# Shaping a minibinder against FliW

A protein surface that mixes exposed strand backbone, greasy side chains and polar loops sets a binder a chemical problem: it must cover the nonpolar parts while replacing the hydrogen bonds that buried polar groups once made with water. Our target, the flagellar assembly factor FliW from Pyrinomonas, offers such a surface. Every structure and binding verdict here comes from computation rather than experiment.

Target sequence: MPEVKIQGASLAYEESDVINFAEGLIGLPRLRRMVLVKQTDVEPFLWLVPLDDERLAFLVVDPRALFPGYAPSFPAELRDRIGLGEDEKPLMLSIVVVGRDLRSSTVNLRAPLIISPRSMRGTQVVLTESDYRVDHPLPVALAA

Starting minibinder, 67 residues: MFEVYADDEDGYTLVIIIIYDENGEPVNPANLILFEDEDDDDWDDDYIEVEYNGKEKRFYRKDWIRR

A model of the two together, with the target as the first chain:
């Protein structure tokens, strides 16, 4: 059974758990196959672990869990890129940029990850027509 | 332009990758958290490959900017 390692723990996964980013992440085109790992000690955050290099992890969060008013508009071609069904609700994740501590950490609201749970394909989308920041501060209450 | 920085923390290495557009604005600042494992014999040959707008560069782990 294949496993991923996160913070010294090994976790089993199945091929159906793999999210495929055909073009990788922006600037990181070789990181294409990802598993999403939930650990209770980092809630509401999740680990996104590239199977291409299991020593790496991205800390991610549903941006709407932190900012309920987050409502970006997406390019029309997004559906075709990830096979998103017309009636399908996508999974949305934002990468957290960890600073020296949570008070200095930020969340990338400008370039969210959009994933089709039906197809298990994802892409990172740059919201070029928005004022969303790549470095939006985390809410203070969460950092405490 | 690409910059890759590394900050050593207790139990992991935080790697910060910054990609700048032609206006000098960051387009995808991202942190990678590397969990150090002393059993990794190929550690110094590891690299992160960054590609943006048809330009690519490898940042070997031994050459990352330490802070």
């Amino acid at each position: 059974m294949p496993e991923v390692k996160i913070q010294g723990a090994s976790l089993a996964y199945e091929e159906s758990d793999v999210i495929n980013f055909a073009e990788g992440l922006i600037g990181l085109p070789r990181l294409r196959r990802m598993v999403l790992v939930k650990q209770t000690d980092v809630e509401p955050f999740l680990w996104l672990v590239p199977l291409d290099d299991e020593r790496l992890a991205f800390l991610v969060v549903d941006p709407r869990a932190l900012f309920p008013g987050y409502a970006p508009s997406f390019p029309a071609e997004l559906r075709d890129r990830i096979g998103l069904g017309e009636d399908e609700k996508p999974l949305m994740l934002s990468i957290v940029v960890v600073g020296r501590d949570l008070r200095s950490s930020t969340v990338n609201l400008r370039a969210p990850l959009i994933i089709s749970p039906r197809s298990m394909r994802g892409t990172q989308v740059v919201l070029t027509e928005s004022d969303y920041r790549v470095d939006h501060p985390l809410p203070v209450a969460l950092a405490a | 332009m690409f910059e890759v920085y590394a900050d050593d923390e207790d139990g992991y290495t935080l790697v910060i990758i910054i990609i700048y557009d032609e206006n000098g604005e960051p387009v995808n600042p991202a942190n990678l958290i590397l969990f150090e494992d002393e059993d990794d014999d190929d550690w110094d040959d590891d690299y992160i490959e960054v590609e943006y707008n048809g330009k690519e560069k490898r940042f070997y782990r031994k050459d990352w900017i330490r802070r």

Each variant is compared with the baseline, the best design so far. Mutations always refer to the binder.

## 1. I17L

I17 lies in the binder's second strand. The starting design has no reliable placement on FliW, so no contacts can be assigned to it. In predicted binding, I17L is probably a neutral change. The complex remains uncertain, and the baseline stands.

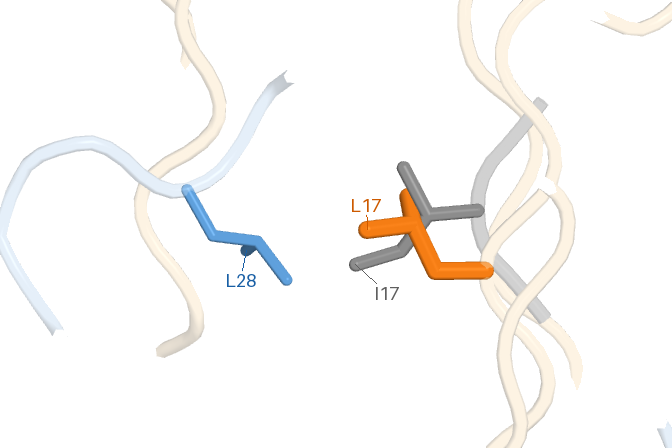
I17L near target L28, with the old side chain gray, the new one orange and target residues blue. These views use one predicted model apiece and draw its polar contacts as dashes; some don't hold up in repeat predictions, and the text doesn't count them.

## 2. E51S

E51, in the fourth strand, also has no dependable partners. With the small, uncharged serine, predicted binding appears unaffected. The binder is still not reliably placed, and we keep E51.

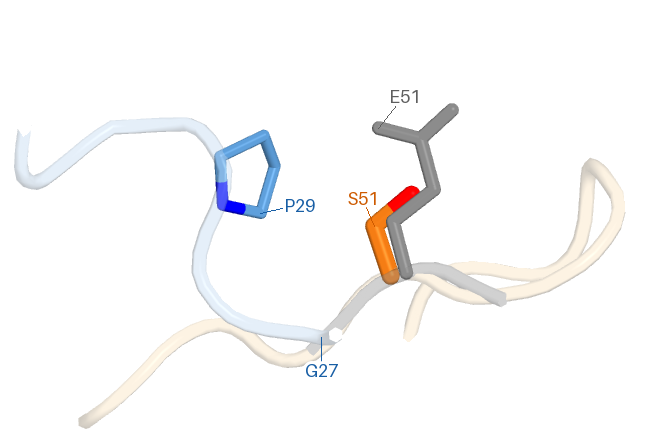
E51S near target G27 and P29.

## 3. I48T

This mutation puts a hydroxyl into a fourth-strand position with no established contacts. Predicted binding goes down, and I48 stays. With both complexes uncertain, contacts cannot explain why.

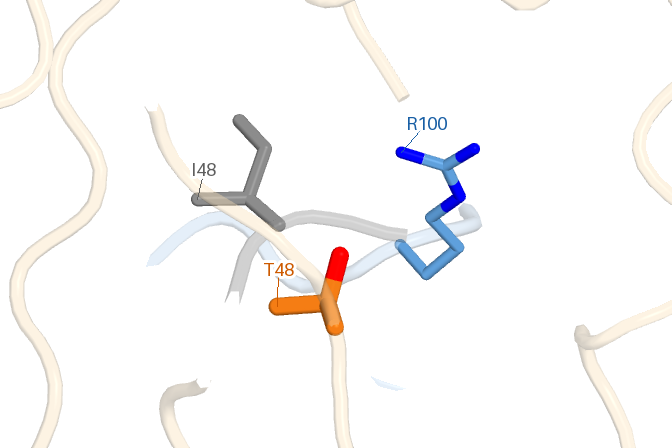
I48T near target R100, with the old binder overlaid on the new pose.

## 4. N28K

N28 sits in the third strand, its partners unresolved. Given a long, positive lysine here, the model expects diminished binding. No trustworthy pose emerges to suggest a cause, and N28 is retained.

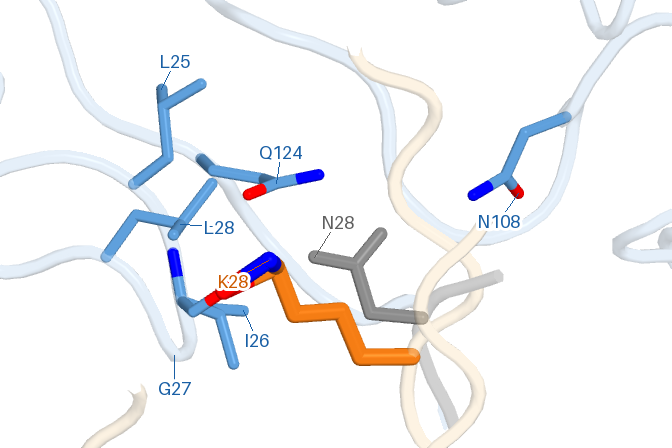
N28K near target I26, N108 and Q124.

## 5. P29R

The neighboring P29 likewise has no assignable contacts. Carrying P29R, the binder is predicted to interact far more strongly, and this becomes the baseline.

The complex is now well defined. R29 lies against target V97, V134 and D135 and hydrogen-bonds to target T106, while its backbone bonds to target N108. Arginine plausibly suits this mixed patch through its nonpolar stem and polar tip. Removing proline, which lacks a backbone NH, may also help the strand form.

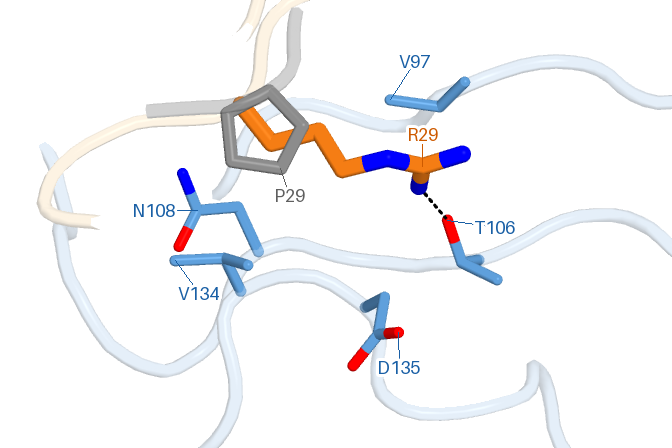
P29R among target V97, T106, N108, V134 and D135.

## 6. N28A

In the new baseline, N28 rests against target I26 and hydrogen-bonds to its backbone and to target N108 and Q124. N28A is predicted to be a much worse binder and is discarded. The reliable pose disappears, suggesting that the amide's bonds, which a methyl group cannot make, help anchor the strand.

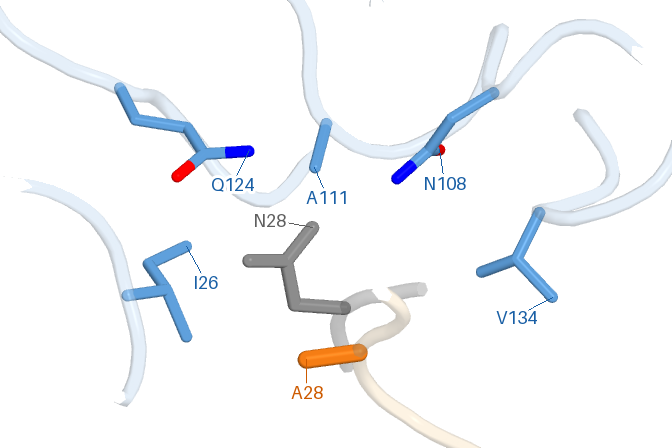
N28A near target I26, N108 and Q124.

## 7. L34N

Farther along the third strand, L34 touches target R55 and L56. With asparagine there, predicted binding appears diminished, so L34 stays. N34 keeps L56 but loses R55, and binder A30 newly meets target F58. An amide is probably a poorer cover for a leucine and an arginine's hydrocarbon stem.

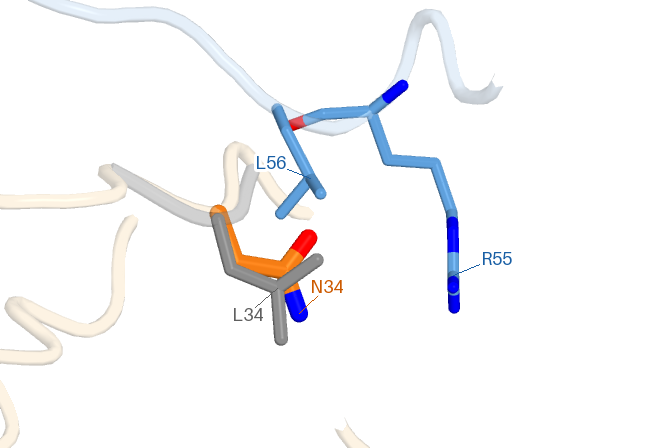
L34N beside target R55 and L56.

## 8. N31M

N31, in the same strand, touches target V97 and hydrogen-bonds to the backbone of target V98. With N31M, predicted binding goes up, and the mutation joins P29R in the baseline.

M31 gives up the hydrogen bond but lies against both valines, while binder R67 now bonds to the V98 backbone. A flexible, nonpolar side chain seems to fit this greasy patch better, especially with another residue satisfying the backbone.

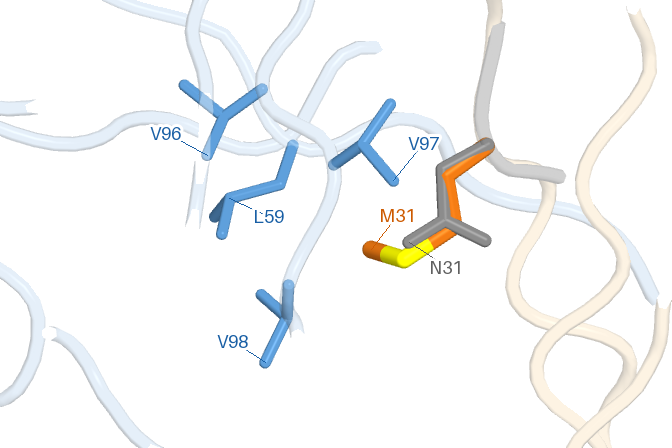
N31M near target L59, V96, V97 and V98.

## 9. D7E

D7, in the first strand, has no persistent contact with FliW. Given the longer glutamate, the model expects weaker binding, and D7 remains. E7 makes no lasting contact either. Binder I19 gains target I26 and binder R67 loses its bond to target V98, but why these indirect shifts occur is unclear.

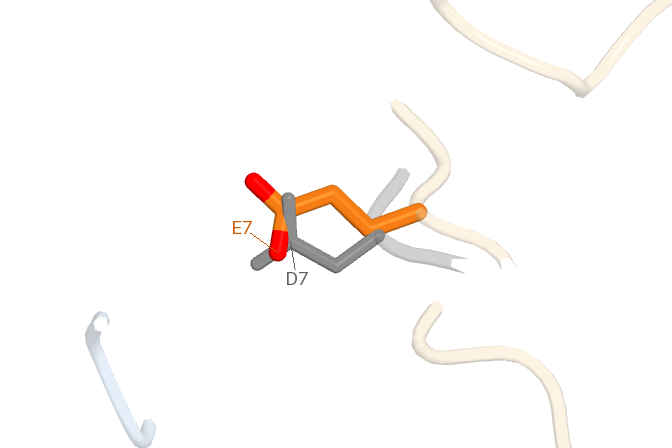
D7E, with no target residue close enough to draw.

## 10. E51Q

E51 forms a backbone-to-backbone hydrogen bond with target G27 and touches target P29. Carrying E51Q, the binder roughly matches the baseline in predicted strength, so E51 stays. Both contacts survive, and neither appears to need a negative charge.

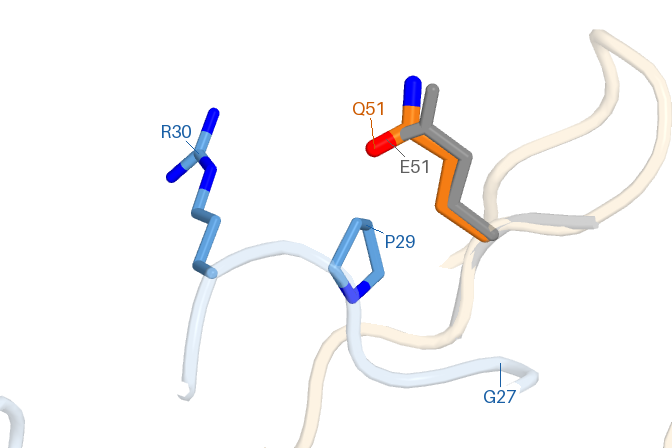
E51Q near target G27, P29 and R30.

## 11. F35Y

F35, in the third strand, touches target I6 and Q7 and pairs its backbone with that of target R55. F35Y is predicted to be a neutral change and is not adopted. Tyrosine keeps Q7 and the backbone bond but loses I6, a contact that seems dispensable.

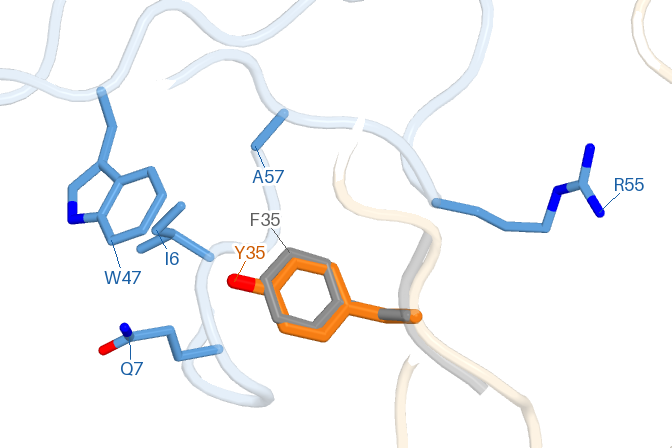
F35Y near target I6, Q7 and R55.

## 12. I33Q

I33 rests on target W47 and shares a backbone hydrogen bond with target A57. With glutamine, predicted binding appears diminished, and I33 is kept. Both contacts persist, while binder F35 shifts from target I6 to G8. The contacts alone do not explain the decline, though a branched hydrocarbon may suit both the strand and the tryptophan ring better.

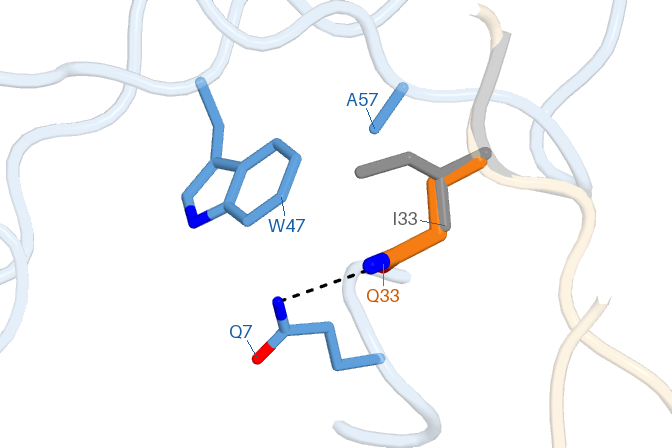
I33Q near target Q7, W47 and A57.

## 13. I19T

I19, in the second strand, covers target G27. With I19T, predicted binding goes down sharply, so the baseline holds.

T19 meets target I26 instead. Binder Y52 loses target I26, and binder P26 and R67 lose their hydrogen bonds to target R110 and V98. A new salt bridge from binder E56 to target R30 does not compensate. The smaller, more polar side chain probably lets the interface shift.

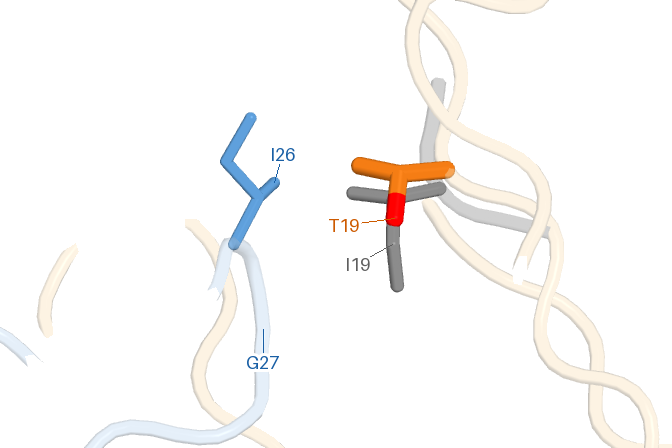
I19T beside target I26 and G27.

## 14. L32I

L32, in the third strand, nestles among target L28, L56 and F58. Given L32I, the model expects essentially unaltered binding, and L32 stays. Isoleucine reaches the same partners, so this hydrophobic cluster seems to accept either branching pattern.

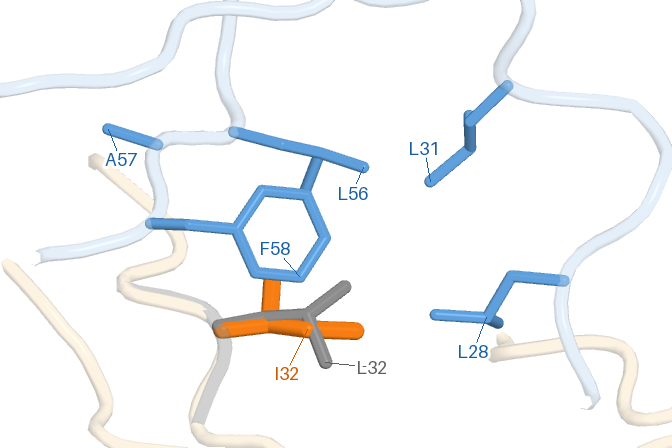
L32I among target L28, L56 and F58.

## 15. M31F

M31 lies across target V97 and V98. Carrying phenylalanine here, the binder is predicted to interact far more weakly, and M31 is retained.

F31 still touches both valines, and binder Y47 gains a backbone bond to target R55. However, binder P26, V27 and L32 lose target R110, V126 and L28, respectively. The rigid ring probably displaces the strand where methionine can bend to fit.

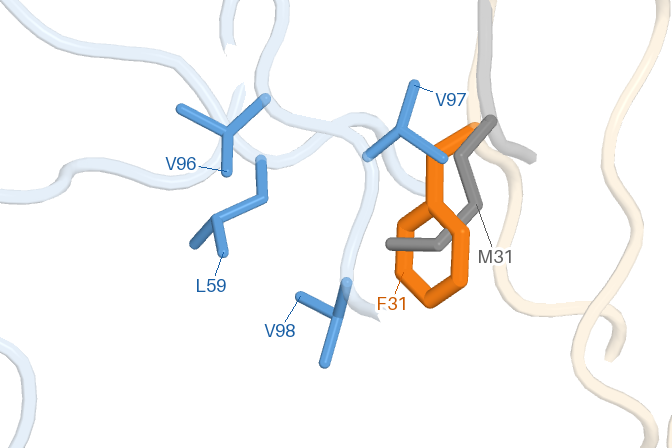
M31F near target V97 and V98.

## 16. M31R

Here arginine replaces the methionine that covers target V97 and V98. M31R is predicted to be a much worse binder and is dropped. The binder is no longer reliably placed. Arginine is flexible too, but its large, charged tip is probably costly against these valines.

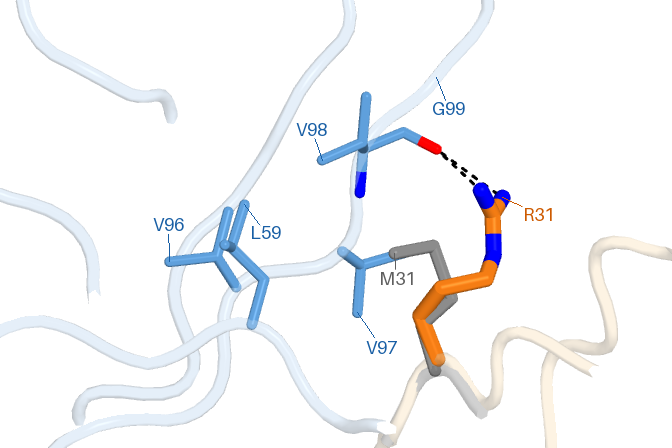
M31R near target V97, V98 and G99.

## 17. F35M

This mutation removes the ring that touches target I6 and Q7, at the position paired with the target R55 backbone. Predicted binding appears unaffected, and F35 stays. M35 leaves I6 and Q7, leans on R55 and preserves the backbone bond. As with tyrosine, that bond seems to matter more than the side chain's partners.

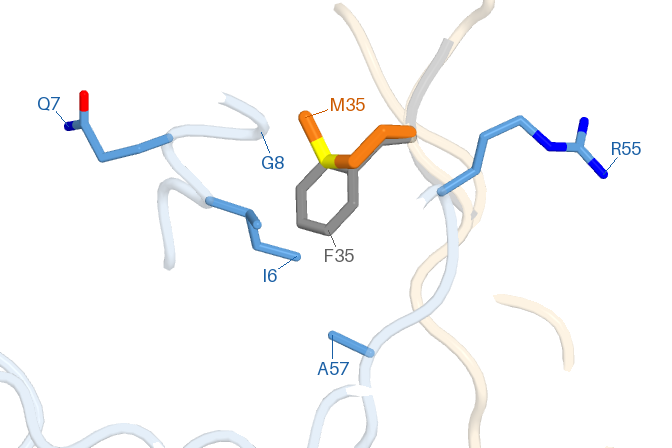
F35M near target I6, Q7 and R55.

## 18. N28M

Methionine replaces the amide that bonds to target N108, Q124 and the I26 backbone. Predicted binding goes down steeply, so N28 remains.

M28 touches I26 and Q124 without those hydrogen bonds. Binder I19 also loses target G27, and binder P26 its bond to target R110. Alongside the alanine and lysine results, this suggests a need for a compact side chain that both donates and accepts hydrogen bonds.

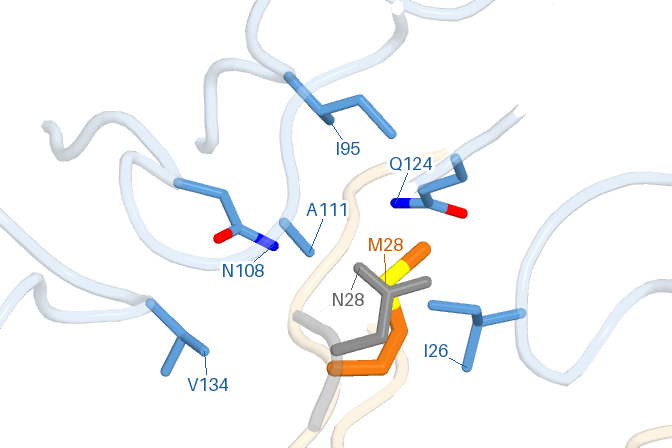
N28M near target I26, N108 and Q124.

## 19. V27F

V27, early in the third strand, touches target V126. Given V27F, the model expects greatly diminished binding, and V27 is kept. The ring reaches target I26 as well as V126, and binder E56 forms a salt bridge with target R30, but binder P26 loses its bond to target R110. The extra bulk probably pushes the adjoining loop out of position.

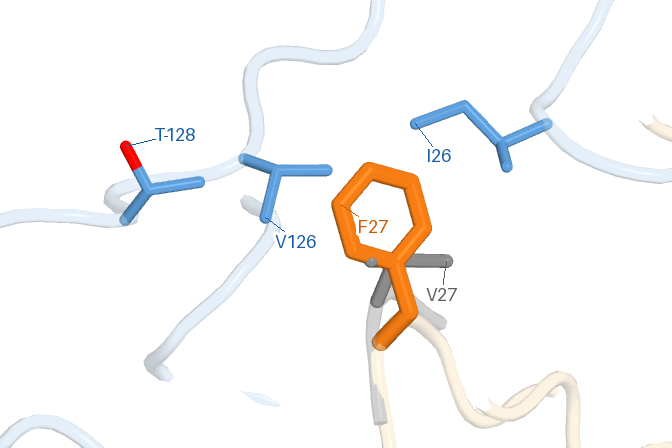
V27F near target I26, V126 and T128.

## What this target wants from a binder

The best design carries P29R + N31M. It has a confidently modelled interface and far better predicted binding than the start.

Final sequence: MFEVYADDEDGYTLVIIIIYDENGEPVNRAMLILFEDEDDDDWDDDYIEVEYNGKEKRFYRKDWIRR

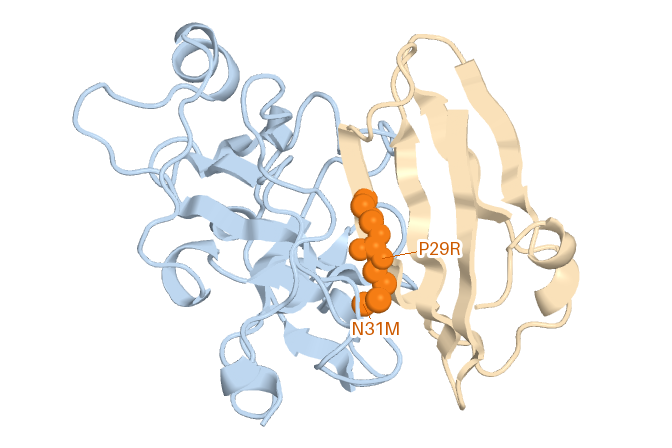
The final complex, with FliW pale blue, the binder pale orange and the mutated side chains as orange spheres.

The predictions favor an interface centered on the binder's third strand. Its polar anchors are N28, bonding to target N108, Q124 and the I26 backbone, and R29, spanning target V97, T106, V134 and D135. Around them, nonpolar side chains need the right shape: compact valine at 27, flexible methionine at 31, leucine or isoleucine at 32, isoleucine at 33 and leucine at 34. From the second strand, I19 covers target G27.

Binder positions 33, 35 and 51 bond backbone to backbone with target A57, R55 and G27, and the latter two positions tolerate the substitutions tried. Salt bridges from binder D46 and E49 to target R55 and R30 are also modelled, though their contribution is untested.

The predictions disfavor proline at 29, replacing N28, aromatic bulk at 27 or 31, arginine at 31, and polar replacements at 19, 33 or 34. Even a residue away from the interface, such as binder D7, can affect predicted binding, so judge each mutation by what happens across the whole complex.